# Nanobody mutants against an ATP-grasp protein

The target is an ATP-dependent carboxylate-amine ligase domain protein (ATP-grasp) from Terriglobia.

Target sequence, possibly a single domain: MTILCIASYEKGHEFLRESKRQGSTVVLLTSLSLRDKAQWPLESIDEVFYMPDDHHHWDLPQTLNAVSYLARTRDFERIVPLDDFDVEVAAALREHLRVPGMGETTARRCASTCACREWARPRPTTFATSWPCG

Starting nanobody, numbered sequentially along the chain: QVQLVESGGGLVQAGGTLKLSCAASGSISGINDEAWYRQAPGKQRELVASIYFFDLKVYADSVKGRFTISKDNAENTLYLRMNSLKPEDTAVYYCKAYTSLNRKFEDYWGQGTQVTVSS

In silico complex, binder last:
Amino acid sequence: MTILCIASYEKGHEFLRESKRQGSTVVLLTSLSLRDKAQWPLESIDEVFYMPDDHHHWDLPQTLNAVSYLARTRDFERIVPLDDFDVEVAAALREHLRVPGMGETTARRCASTCACREWARPRPTTFATSWPCG
Amino acid sequence: QVQLVESGGGLVQAGGTLKLSCAASGSISGINDEAWYRQAPGKQRELVASIYFFDLKVYADSVKGRFTISKDNAENTLYLRMNSLKPEDTAVYYCKAYTSLNRKFEDYWGQGTQVTVSS
């Protein structure tokens, strides 16, 4: 199982360790400003990618583009926020990539806010009606 | 092990154009970003331009609109096209690659190429 972990702040070390212990492939996407400061558990992380950030803030279109690029060669079975600040970004990524963790309600709400009806499918509960259609 | 080799530097008159190349030896995977830095005599090394794995390009204010960073993935070569060169652009130019391989991340630096812009 390949998990994309979203962390704009340095949080979620135990989640990373447990995911690796359970045999997952762990991919971390984190803030560039943390590259020289953070003490990530590198033994538990298979790949690390850094988003250019403004004080831990990521541009959402850039983030969608970055993860879409990574997903061209990787099958992200889960996209998980490691901190409360990352919840909306992770949900947006799950919707954009049609990854498990997005519910039927989310897919229908996305369809009502933009023309994304060809991928509206039953999924676990997520947000959708607050998602801006690009 | 990866080696970066810069080329394309030289002497050029103000207003001129140069294209720098940075060739990578061997296969590089897990590249997060690549960049050009420069260092003028008596000054600290500074970022000129960077390009991210998803093709986002970022430029220092002093070079915006004049310089273009690009990458040829098939040739493993990073480029910097420098137009409208000024004497202030005189420096040693370095390429840099940041990678994450096998749960290890590293900065790789080239040896540098001299750019001299005369009035």

All structures and binding outcomes here are computed, and none has been tested experimentally.

## 1. F54L

F54L, in CDR2 of the starting design, greatly reduces predicted binding. The phenylalanine rests against target M51, P52 and A66, whereas the leucine mutant yields no reliable pose. A smaller aliphatic side chain probably cannot replace the broad ring on this nonpolar patch. The starting design remains the template.

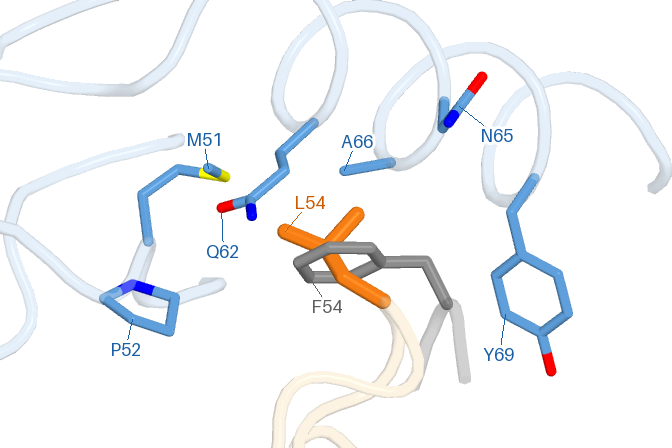
F54L near target M51, P52 and A66, with the old side chain gray, the new one orange and target residues blue. Each close-up shows one of several predicted models, with close polar atoms joined by dashes; the text follows the consensus of the predictions, so the two can differ.

## 2. K96Y

K96Y, in CDR3, leaves predicted binding essentially unchanged. The lysine lies near the like charge of target R35, which the tyrosine only grazes, and binder S100 gains contact with target V48. Removing the apparent repulsion brings no clear benefit, so the template keeps K96.

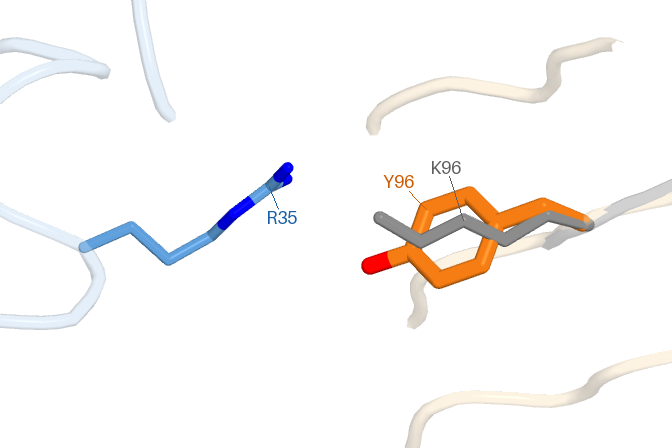
K96Y near target R35.

## 3. Y52L

The CDR2 change Y52L is predicted to be advantageous. The tyrosine touches target L32 and P52, the leucine only P52. Binder N32 shifts its backbone-directed hydrogen bond from target Y50 to V48, and binder F53 reaches target L29. These nonpolar neighbors may prefer a side chain without a hydroxyl. This mutant becomes the template.

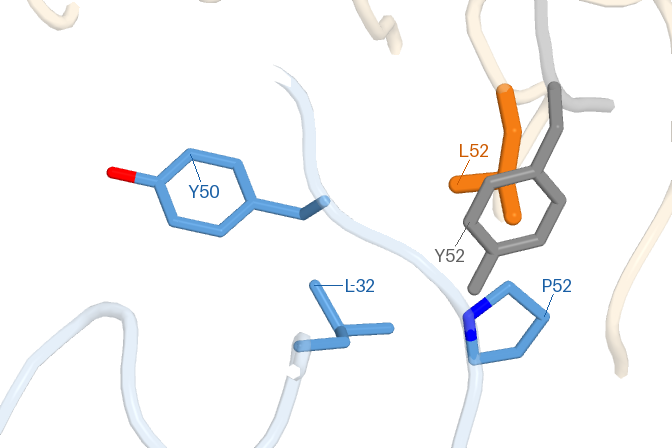
Y52L near target L32, Y50 and P52.

## 4. Y98D and R103E

With Y98D and R103E, both in CDR3, the nanobody is expected to be a weaker binder. D98 forms a salt bridge with target R35 but loses the tyrosine's contact with target Y50. E103 has no stable partner, whereas the arginine, despite lying near target K20, contacts target D46 and hydrogen-bonds to the E43 backbone. The new charge pair apparently fails to offset these losses, and neither change is kept.

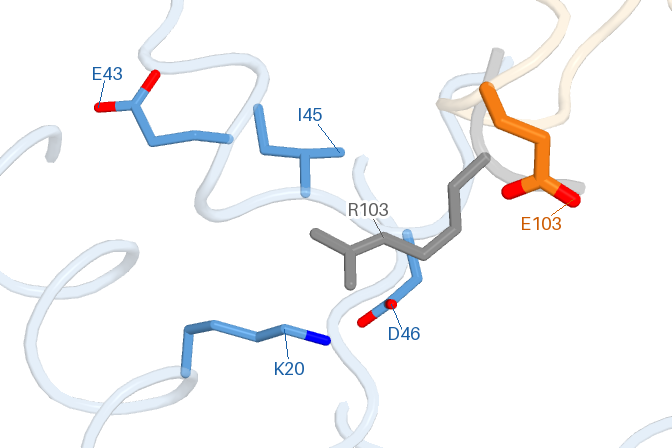
R103E near target K20, E43 and D46.

## 5. F53K

F53K, in CDR2, makes the nanobody far less likely to bind, by the model. The phenylalanine sits among target L29, F49, A66, Y69 and L70, and with lysine no dependable pose emerges. Burying a charge in this hydrophobic cluster is probably costly. The template retains F53.

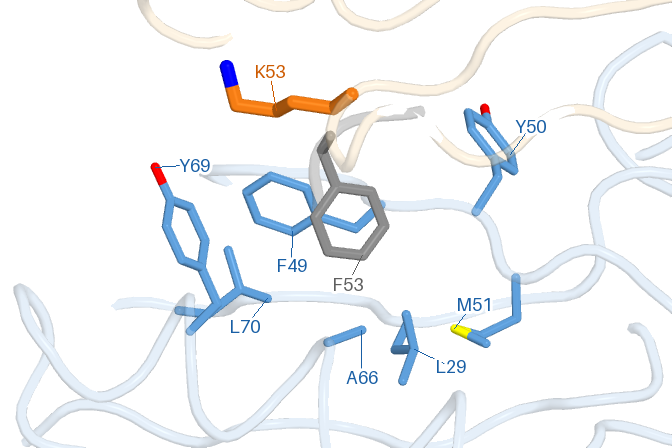
F53K near target L29, F49, A66, Y69 and L70.

## 6. D33L and L56E

Combining D33L in CDR1 with L56E in CDR2 reduces predicted binding. The aspartate's slight contact with target Y50 disappears, while E56 hydrogen-bonds to target Q62, which the leucine rests against. Binder E34 gains a salt bridge with target R35, but binder N32 loses target V48 and F49, and binder Y98 loses target Y50. Those losses may outweigh the new polar bonds. Both changes are discarded, their separate effects unknown.

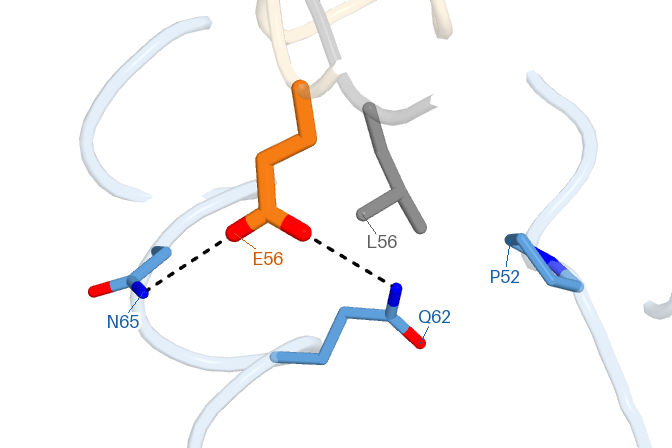
L56E near target P52, Q62 and N65.

## 7. Y98N

The CDR3 change Y98N is predicted to be damaging. The tyrosine lies against target R35 and Y50, while asparagine makes no lasting contact. An arginine and an aromatic ring both offer surfaces for stacking, which a short amide probably cannot reach. The template is unchanged.

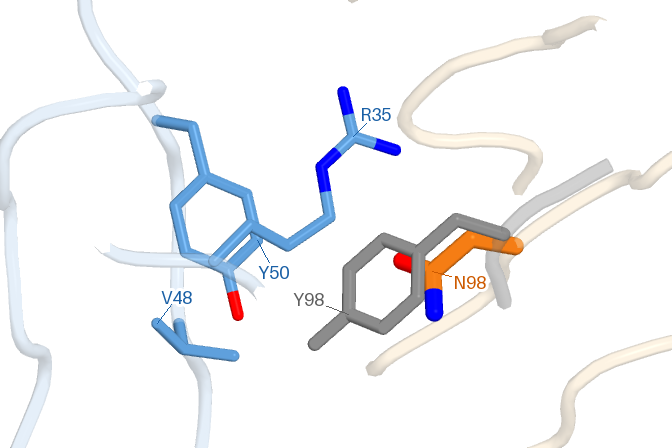
Y98N near target R35, V48 and Y50.

## 8. Y98F and F105G

Together, the CDR3 changes Y98F and F105G improve predicted binding. F98 keeps a ring against target R35 but leaves target Y50. Glycine gives up the contacts of F105 with target L42 and I45 through V48, only brushing L42. Binder S50 gains a hydrogen bond to target R35, and binder K96 and R103 no longer sit close to like charges. Shedding bulk may let the loop settle differently, but neither change can be credited alone. Both enter the template.

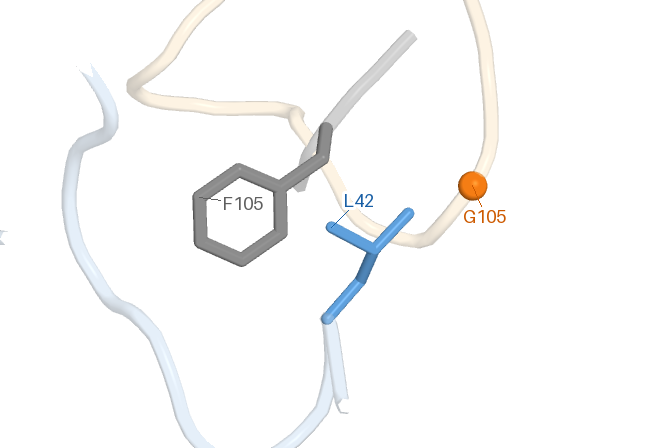
F105G near target L42, with the old binder laid onto the new pose.

## 9. A35W and L101R

A35W in CDR1 and L101R in CDR3 give what is expected to be a much weaker binder. Like the alanine, the tryptophan only skims target R35, and the arginine loses the leucine's faint contact with target D46. Target R35 loses its bonds to binder D33 and S50, pairs with binder D107 instead, and again lies near binder K96. Disturbance of this polar network may contribute to the drop. Neither change is carried forward.

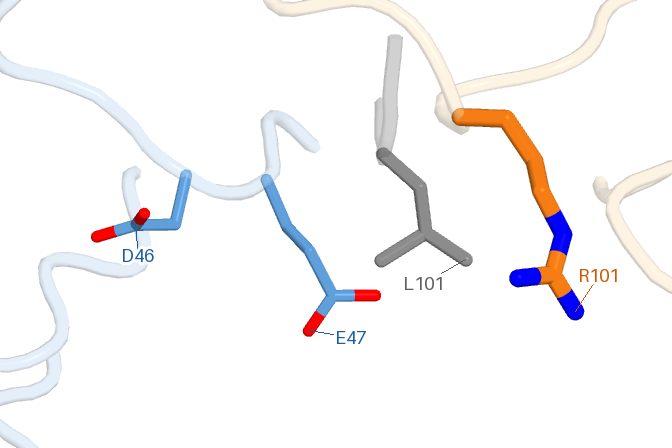
L101R near target D46 and E47.

## 10. R103G

Predicted binding is sharply reduced by R103G in CDR3. The arginine makes only marginal contact with target L42, as glycine does with L42 and I45, and binder K96 again approaches target R35. These small differences do not explain so large a loss, though glycine may loosen the loop. The template keeps R103.

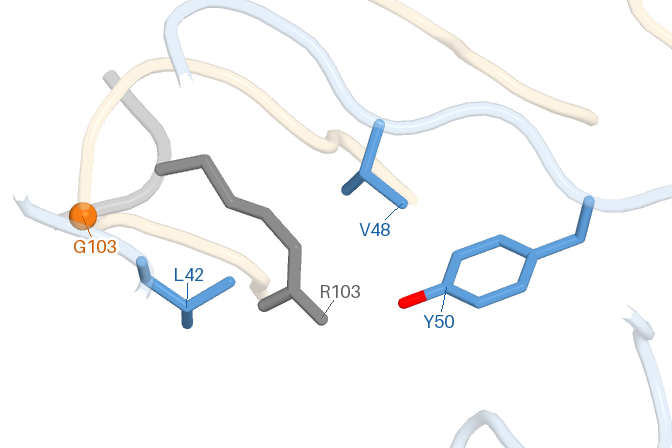
R103G near target L42, V48 and Y50.

## 11. L52F

With L52F in CDR2, the nanobody is more likely to bind, by the model. Both side chains touch target L32 and P52 in this background, but the pose shifts. Binder N32 regains its hydrogen bond to the target Y50 backbone and binder F53 gains target Y69, while the bond between binder S50 and target R35 is lost. Phenylalanine plausibly fills the site better than leucine without bringing back tyrosine's hydroxyl. This mutant is the new template.

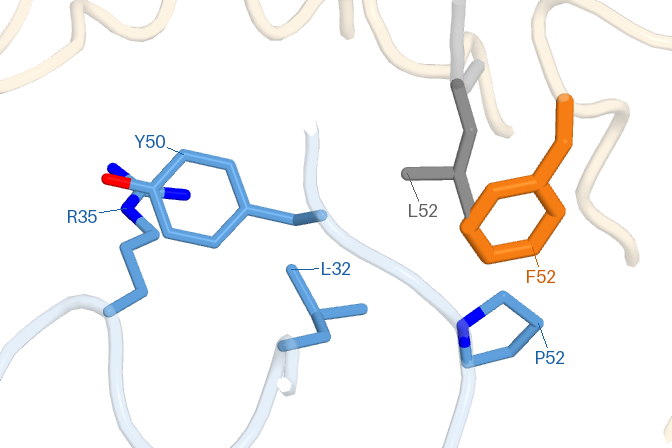
L52F near target L32, R35, Y50 and P52.

## 12. N32M and F54N

N32M in CDR1 with F54N in CDR2 is predicted to be severely damaging. In the template, N32 hydrogen-bonds to the target Y50 backbone, and F54 spans target M51, P52, Q62, N65, A66 and Y69. The mutant cannot be placed reliably. Losing the ring could suffice, given F54L, but methionine also lacks asparagine's hydrogen-bonding amide. Both changes are dropped.

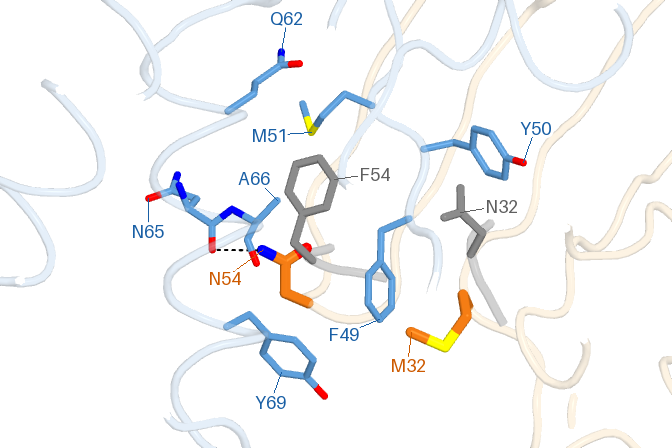
F54N and N32M near target F49, Y50, M51, Q62, N65, A66 and Y69.

## 13. F54Y and F98L

F54Y in CDR2 with F98L in CDR3 strongly reduces predicted binding. Y54 keeps the phenylalanine's partners except target P52, and L98 keeps target R35 and Y50 but loses target L32. New hydrogen bonds from binder R103 and K104 to target L42 and Y50, respectively, do not compensate. The added hydroxyl, the lost ring or both may be responsible. The template retains both phenylalanines.

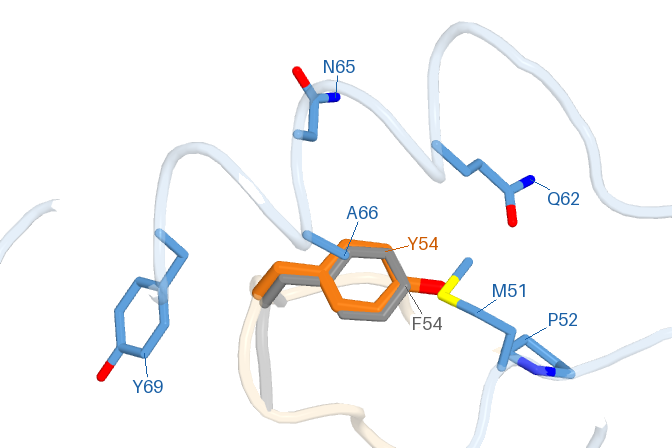
F54Y near target M51, P52, Q62, N65, A66 and Y69.

## 14. F52Q

The CDR2 change F52Q leaves the nanobody much less likely to bind, by the model. Glutamine keeps the ring's contact with target P52 but not L32. Binder N32 also loses target Y50, and binder F54 loses target N65. As with tyrosine, a polar group seems ill suited to this site. F52 stays in the template.

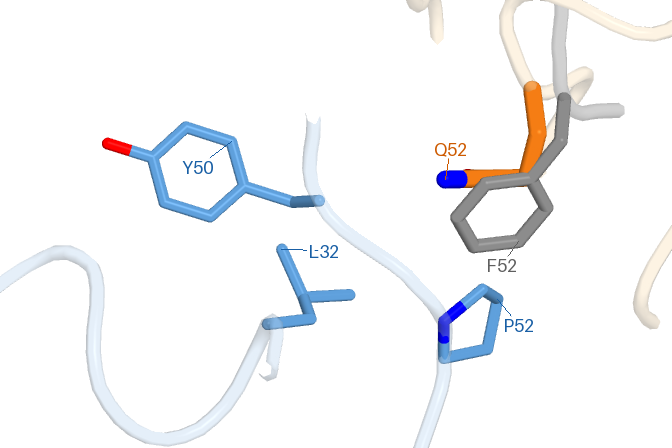
F52Q near target L32, Y50 and P52.

## 15. S100F

S100F, in CDR3, is expected to give a weaker binder. The serine hydrogen-bonds to the target V48 backbone, whereas phenylalanine spreads across target L42 and I45 through V48 without that bond. Binder N32 also moves from target Y50 to V48 and F49. The ring occupies the stretch that F105 once covered, suggesting that bulk here is less useful than a well-placed hydrogen bond. The change is not kept.

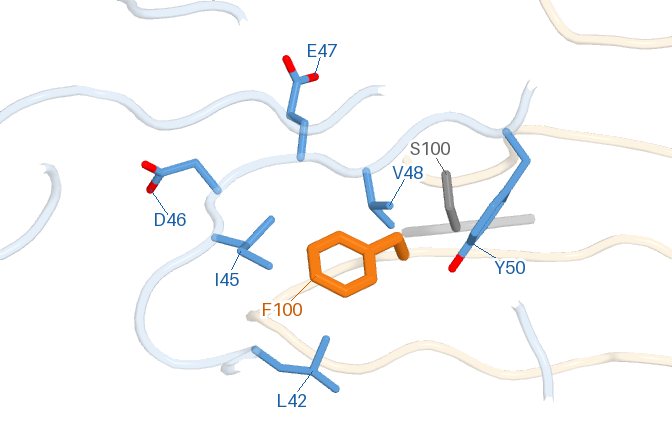
S100F near target L42, I45, D46, E47 and V48.

## Final design and what the predictions favor

The best design is mutant 11, which differs from the start by Y52F, Y98F and F105G. Its predicted binding is greatly improved, and its interface is modelled with confidence.

Final sequence: QVQLVESGGGLVQAGGTLKLSCAASGSISGINDEAWYRQAPGKQRELVASIFFFDLKVYADSVKGRFTISKDNAENTLYLRMNSLKPEDTAVYYCKAFTSLNRKGEDYWGQGTQVTVSS

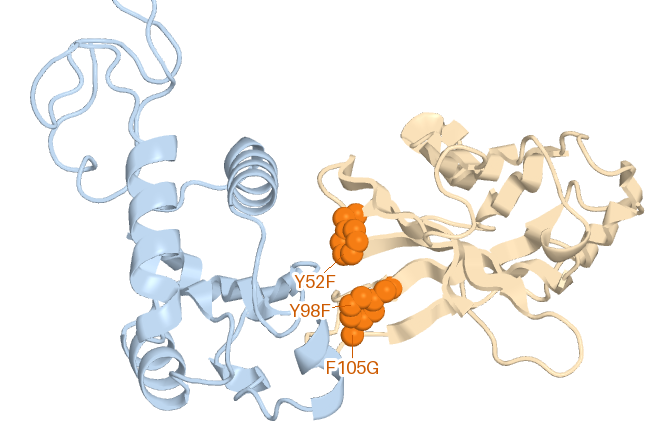
The final complex, with the target pale blue, the binder pale orange and side chains that differ from the start as orange spheres.

The predictions favor a hydrophobic, aromatic CDR2. Binder F52 covers target L32 and P52, F53 sits among target F49, A66, Y69 and L70, and F54 bridges target M51 and P52 to the helix bearing Q62 through Y69. In CDR3, a ring at binder position 98 appears to suit target L32, R35 and Y50.

Around this core, the preferred design uses small polar side chains, binder N32 and S100, to hydrogen-bond to the backbone of the target strand at Y50 and V48. It also keeps binder R103, which touches target L42 and bonds to the I45 backbone, and binder D107, which pairs with target R35.

The predictions argue against polar replacements at binder positions 52 and 98, lysine at 53, leucine at 54, glycine at 103 and a bulky ring at 100. Extra contacts, new salt bridges and removal of like charges do not by themselves ensure better predicted binding.